Tuning a minibinder against a ParB N-terminal domain protein

The target is a bacterial protein containing a ParB N-terminal domain.

Target sequence: MTKKFRVNKNFSPCTSGDEDEVYRNGIFEFNITKMIEYIRKNSANIRPEVVAVEDFCKEFSSIDEAYMDKVDVSQPVIIAEIAPGRYNLIDGNHRMEKARRMGLVSLMAYKMDVEQHMQFLTDKRGYVAYIEYWNSKLR

The starting binder is a helical protein of 87 residues: MTKEEKELKKRLKEDFNFSELEVKFILKKGKEEDFTLEEGLEAAKEMHKLGYKPYDSPEERNKNETEQGAEVTADFFFLLLRKVKKR

Computed backbone of the complex, before any changes:
């Protein structure tokens, strides 16, 4: 169901440590390291689902060709609900691209709903903007 | 491109550090919007006030930018543009 959110004045940004990896989805930045830890801690409740490769492969993906041999397509990628019903790939670009090159139709993904992933936004202004962005897409 | 679209593209890239891909989506979506150059530049200013973090280098951009992300940025640009037009 579509859900409108109010800004939580007590939102605590998931700031990045020196060893943390972050992901930028447009203007929004997420702490990927903490998101992966969250998935592992909640593995009984967050199960991977099948997703179509063609829904997430884009021609402008950043690909490190030297790394491709090490990529394991059996490891689920992470997609996040950035707008109601719209999921973006936030972790696993190399896995998705390798799956495309291999001709795979699908692979496994952890699907993070909006309440699950917005807690990993790295700064307060980004969080406020994200709430506004989400609410603007409710139609 | 029109003269205004060329100037908008130039200003977004040079003064606000939007990527080529982000500008591509902004211009594409902008064909369905009626706005002035000045309104577009004001929307870009509002994005920076909200913490828009342009990529630091072409190399970083090539490693991290996606079509999905650039489309999200363009969507948010027009969200702010509509607020600017209501002023």

The target's site includes a strand and loop from E21 to F28, a loop from K58 to S62, a strand from R86 to D91, and a helix carrying R125, A129, E132, Y133, S136 and K137. The binder meets it mainly with helix 5 and the stretch from the end of helix 3 through helix 4. All structures and binding changes here are computed predictions, not experimental observations. Each mutant is built on, and compared with, the current lead, initially the starting binder.

The E67G, G69S mutant shows better predicted binding. At the start of helix 5, E67 sat near the like charge of target E59; glycine removes that acid and forms a backbone hydrogen bond with E59, which also gains a salt bridge from binder K24. S69 rests against target N25, which glycine only grazed. Relieved repulsion is a plausible reason, though either substitution could contribute. Both are carried forward.

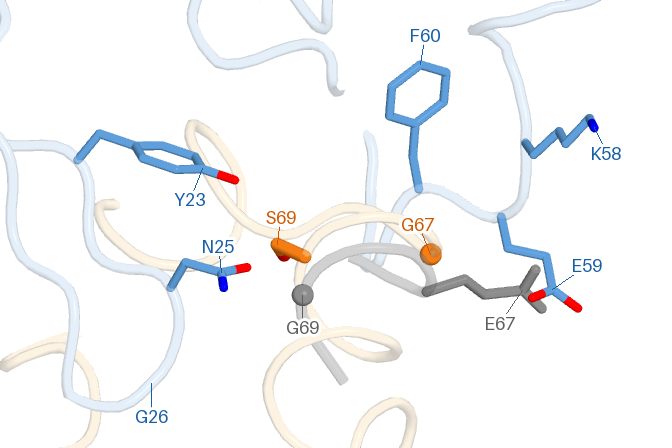
G69S and E67G near target N25, G26 and E59, with old side chains gray, new ones orange and target residues blue. Each close-up shows one of several predicted models, with close polar atoms joined by dashes; only those that persist from model to model count as bonds in the text.

Applied to the current lead, E32K with L50E is predicted to be neutral for binding. Position 32, in helix 2, makes no lasting target contact either way. E50, in helix 3, approaches the like charge of target E132, while binder K53 gains a salt bridge to target D123, perhaps compensating. Neither substitution is kept.

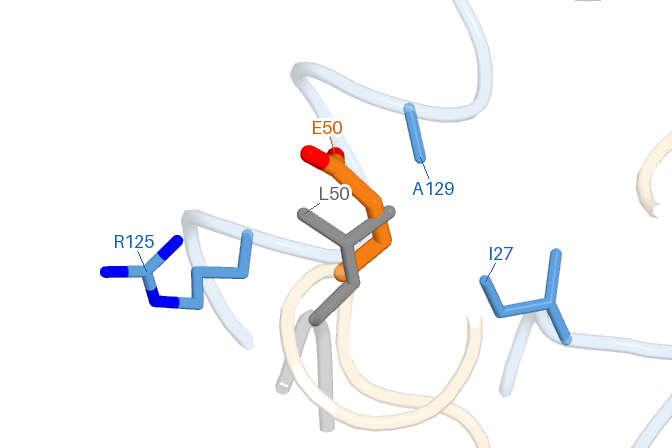
L50E beside target I27, R125 and A129.

Swapping in N62L and E71R does not appreciably alter modelled binding. L62, in helix 4, settles against target S61 and S62. In helix 5, position 71 trades a salt bridge with target R86 for one with target E59, suggesting that either charge can find a partner here. The lead stands.

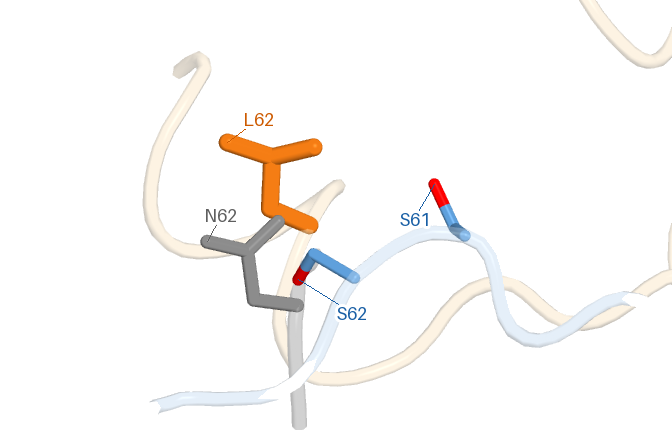
N62L beside target S61 and S62.

L50F, D75Y and F76Y together likely make a far looser binder. F50 gains contact with target I27 and A129, but in helix 5, Y75 forfeits the aspartate's salt bridges to target R86 and K137, and Y76 loses touch with target F28 and Y133. The lost charge pairing may be costly, but no substitution is isolated. All are dropped.

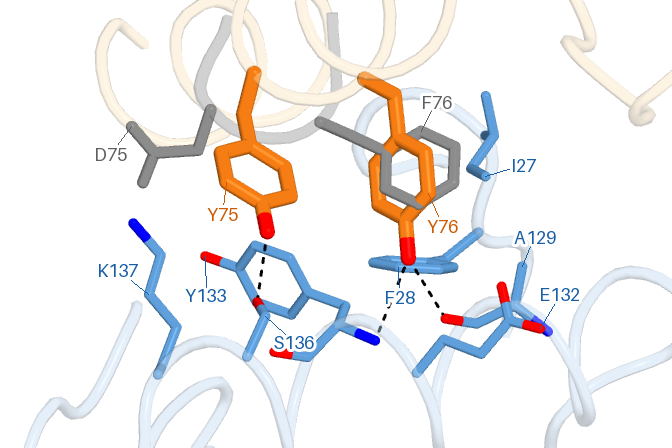
F76Y and D75Y among target I27, F28, A129, Y133 and K137.

The L50E, Y52E, V72L mutant shows poorer predicted binding and is set aside. E50 now pairs with target R125, but binder K49 loses its hydrogen bond to that residue, and loop residue 52 gives up its ring's contact with target I27. L72, in helix 5, keeps the valine's neighbors. Since L50E appeared earlier in a neutral mutant, suspicion falls more on the other substitutions.

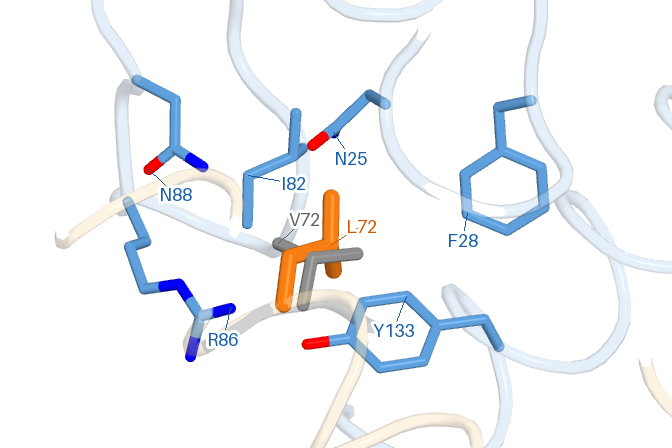
V72L among target N25, F28, I82 and Y133.

K49W with Q68L is predicted to be detrimental to binding. W49 preserves the backbone hydrogen bond to target R125. In helix 5, Q68 hydrogen-bonded to the backbone of target Y87 and L89, which a leucine side chain cannot do. New contacts between L68 and target F56 and K58 apparently fail to compensate, though the tryptophan may share the blame. The lead is unchanged.

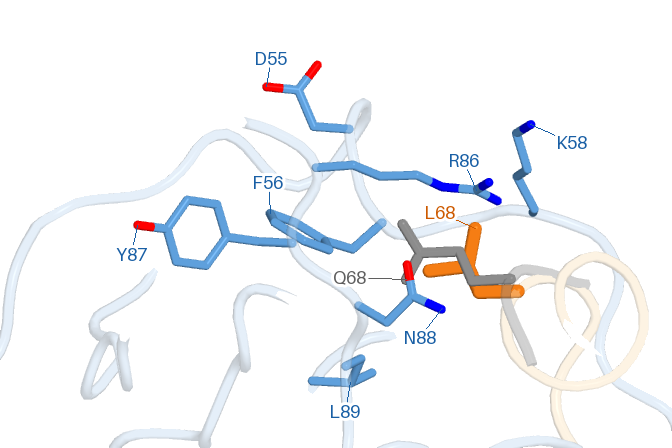
Q68L near target F56, K58, Y87, N88 and L89.

Introducing L21A, G51A and K53Y leaves modelled binding about where it was. L21 in helix 2 and loop residues G51 and K53 only brushed the target, so there was probably little to lose. Y53 leans on target G26 without evident benefit. None is retained.

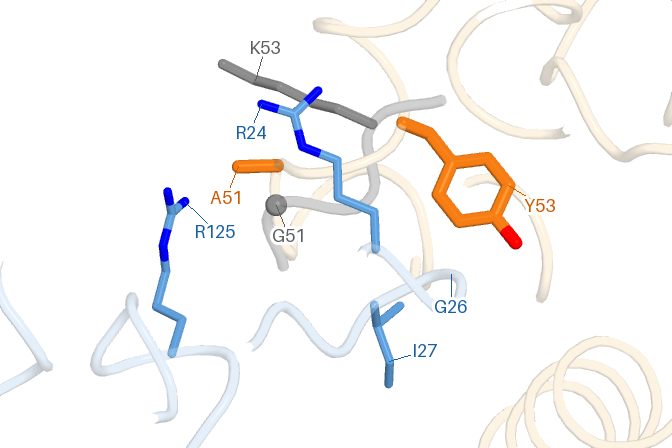
K53Y and G51A near target R24, G26, I27 and R125.

V72A with K83R likely loosens binding. V72 nestled among target N25, F28, I82 and Y133, and alanine is too short to fill this largely hydrophobic pocket. Farther along helix 5, R83 preserves the salt bridge to target E132, making the underfilled pocket the likelier cause. Both are discarded.

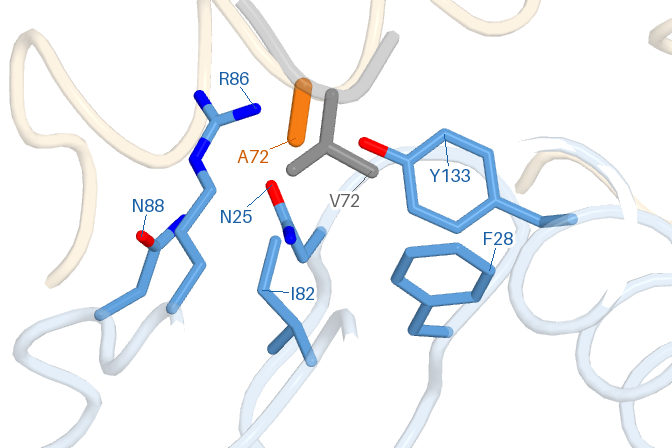
V72A among target N25, F28, I82 and Y133.

The Y55Q, S69L, V72L mutant shows weaker predicted binding. Loop residue Y55 lay against target R24, a favorable pairing of ring and arginine that glutamine does not replace. L69 reaches target Y23, while L72 loses target N25. The substitutions cannot be separated, and the lead stays.

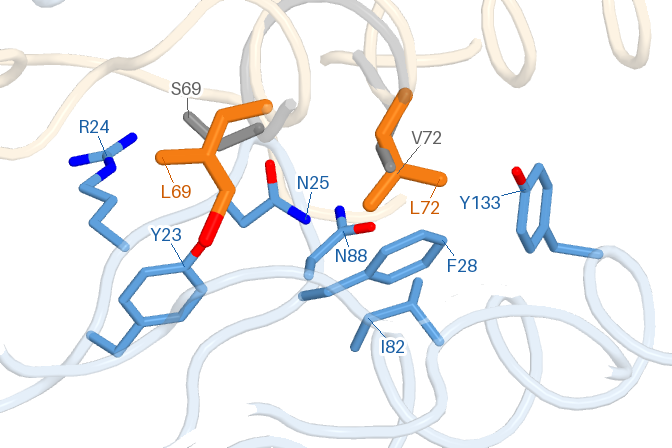
V72L and S69L near target Y23, N25, F28 and Y133.

N64H, V72Y and L79R are together predicted to harm binding. H64, in helix 4, exchanges contacts with target Y23 and N93 for I32 and I90. Y72 keeps the valine's neighbors and adds target G26, but its bulk may disturb helix 5, where binder S69, D75 and F76 all lose contacts. R79 leaves target E132 and hydrogen-bonds to target S136. None carries forward.

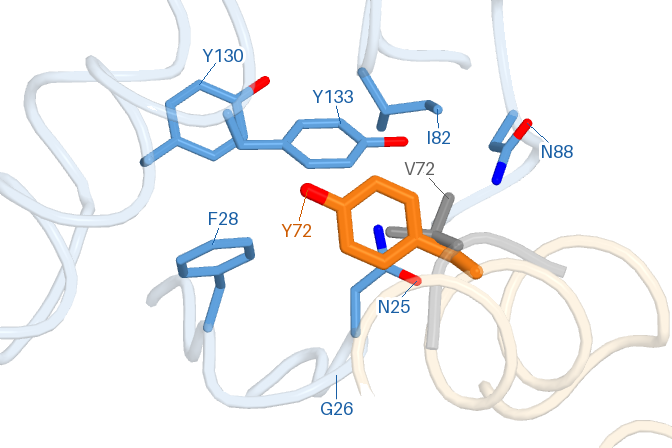
V72Y among target N25, G26, F28, I82 and Y133.

Swapped into the current lead, N64Y and F76Y boost modelled binding. Y64 spreads across target E21, Y23, I32 and D91 and hydrogen-bonds to E21. Y76 retains the phenylalanine's contacts with target I27, F28, A129 and Y133, and its hydroxyl can now bond to target E132. F76Y also appeared in a much poorer mutant, so its effect may depend on its neighbors, or Y64 may supply the gain. This becomes the current lead.

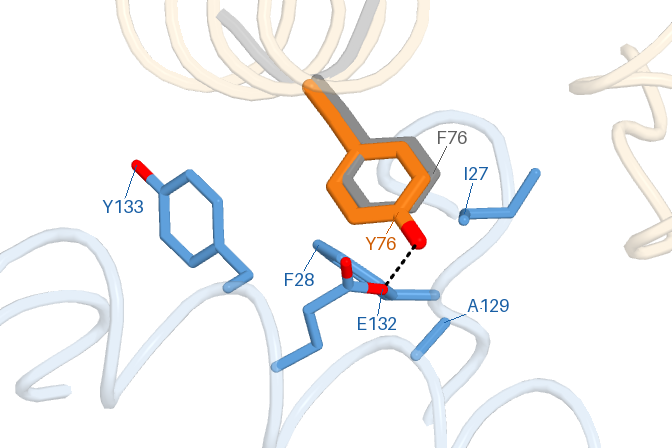
F76Y among target I27, F28, A129, E132 and Y133.

K53N, T66N and V72L likely make the binder neither tighter nor looser. N53 lets go of target R24, while loop residue N66 adds hydrogen bonds to target L89 and N93. L72 occupies the same pocket as valine, so leucine seems tolerable in this setting. The substitutions are not adopted.

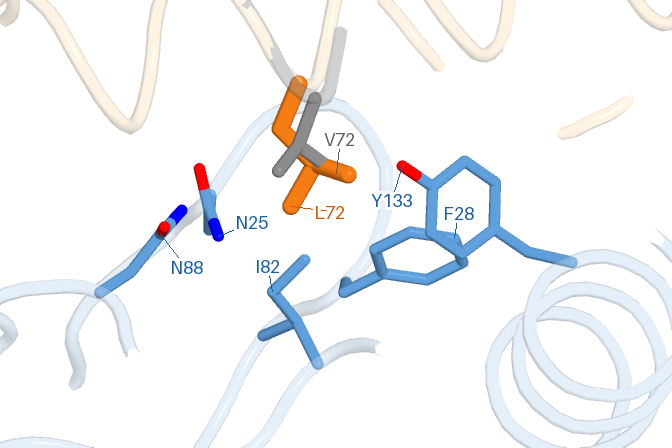
V72L beside target N25, F28, I82 and Y133.

The L50R, T66S, T73F mutant shows improved predicted binding. R50 leaves target I27 to lie against A129 and form a salt bridge with E132, the acid that glutamate here once approached unfavorably. In helix 5, F73 trades a hydrogen bond to target G26 for ring contact with G26 and I27. S66 still touches target F60. Charge pairing and hydrophobic coverage may both help, and all three substitutions enter the lead.

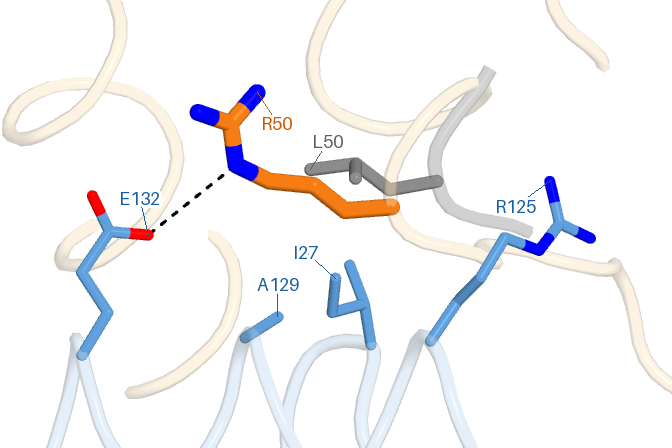
L50R near target I27, R125, A129 and E132.

Y55F with K83P is predicted to be unfavorable for binding. F55 stays against target R24 but lacks the hydroxyl to bond with its backbone. P83 abandons the salt bridge to target E132 and may also distort helix 5. Either loss could matter, and neither substitution is kept.

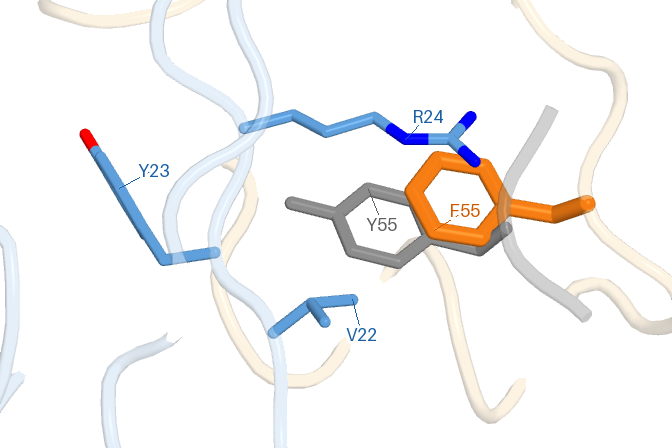
Y55F beside target V22, Y23 and R24.

Introducing E65G, V72L and L80H greatly impairs modelled binding. Loop residue G65 keeps backbone bonds to target S61 but loses the side-chain contact and probably adds flexibility. L72 has the same partners as valine, and position 80 in helix 5 remains marginal. Binder M47, K49 and R50 also lose contacts, but the local changes do not readily explain so large a drop. The lead holds.

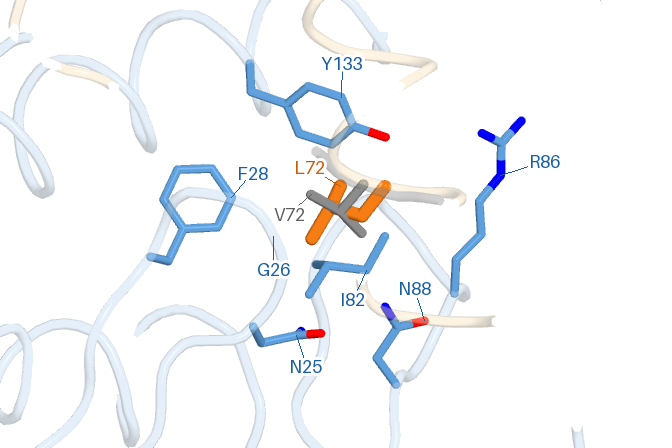
V72L among target N25, G26, F28, I82 and Y133.

S66T with Y76M likely gives a looser binder. T66 touches target F60 just as serine does. M76 loses both the contact with target F28 and the hydrogen bond to target E132, suggesting that a flexible chain is a poor stand-in for the ring. Both are set aside.

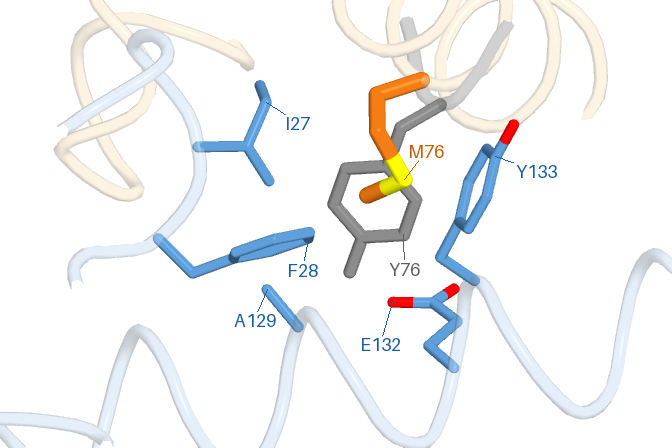
Y76M among target I27, F28, E132 and Y133.

The E60A, S69R mutant shows poorer predicted binding. E60, in helix 4, had little target contact to lose. R69 reaches target Y23, R24 and N25, but the backbone bond from position 69 to target G26 disappears, as does binder K53's bond to target R24. The long side chain may crowd this region. Neither substitution is kept.

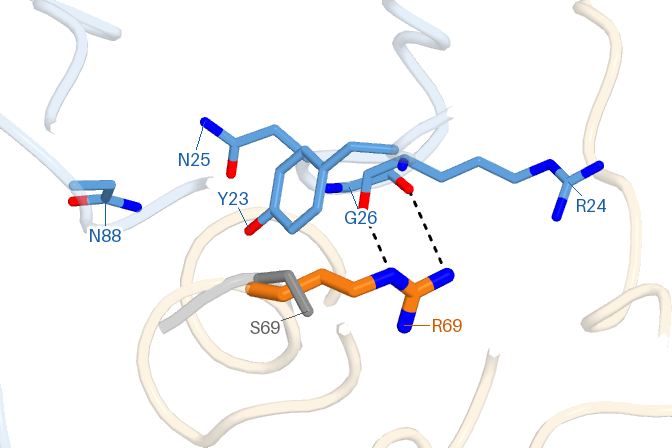
S69R near target Y23, R24, N25 and G26.

The best design overall carries L50R, N64Y, T66S, E67G, G69S, T73F and F76Y. It is predicted to bind far better than the starting binder, with a confidently modelled interface.

Final sequence: MTKEEKELKKRLKEDFNFSELEVKFILKKGKEEDFTLEEGLEAAKEMHKRGYKPYDSPEERNKYESGQSAEVFADYFFLLLRKVKKR

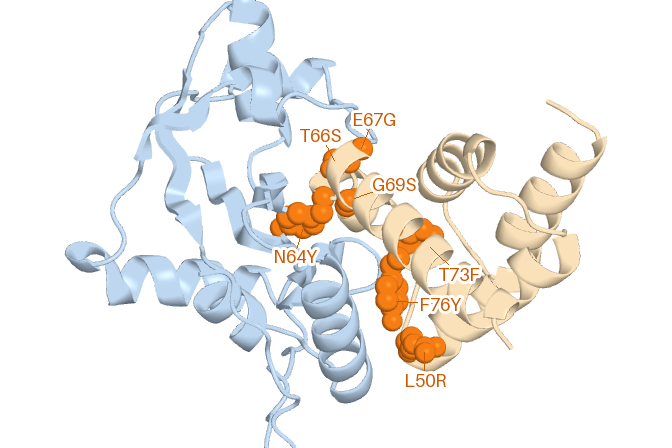
The final complex, with the target pale blue, the binder pale orange and side chains that differ from the start as orange spheres.

The predictions favor an interface centered on binder helix 5, although every inference comes from substitutions made in groups. They favor valine at 72 in the pocket formed by target F28, I82 and Y133, rings at 73 and 76 against target I27, and Q68 bonding to the target strand around N88. Tyrosines at binder 55 and 64 suit target R24 and E21. Complementary charges surround this core: binder R50 and K83 face target E132, and binder D75 faces target K137. The favored designs also keep small residues at 67 and 69 and glutamate at 65 against target S61. The predictions argue against an acid at 67 near target E59, a much smaller or larger residue at 72, bulk at 69, and giving up the polar contacts of Q68, D75 or K83.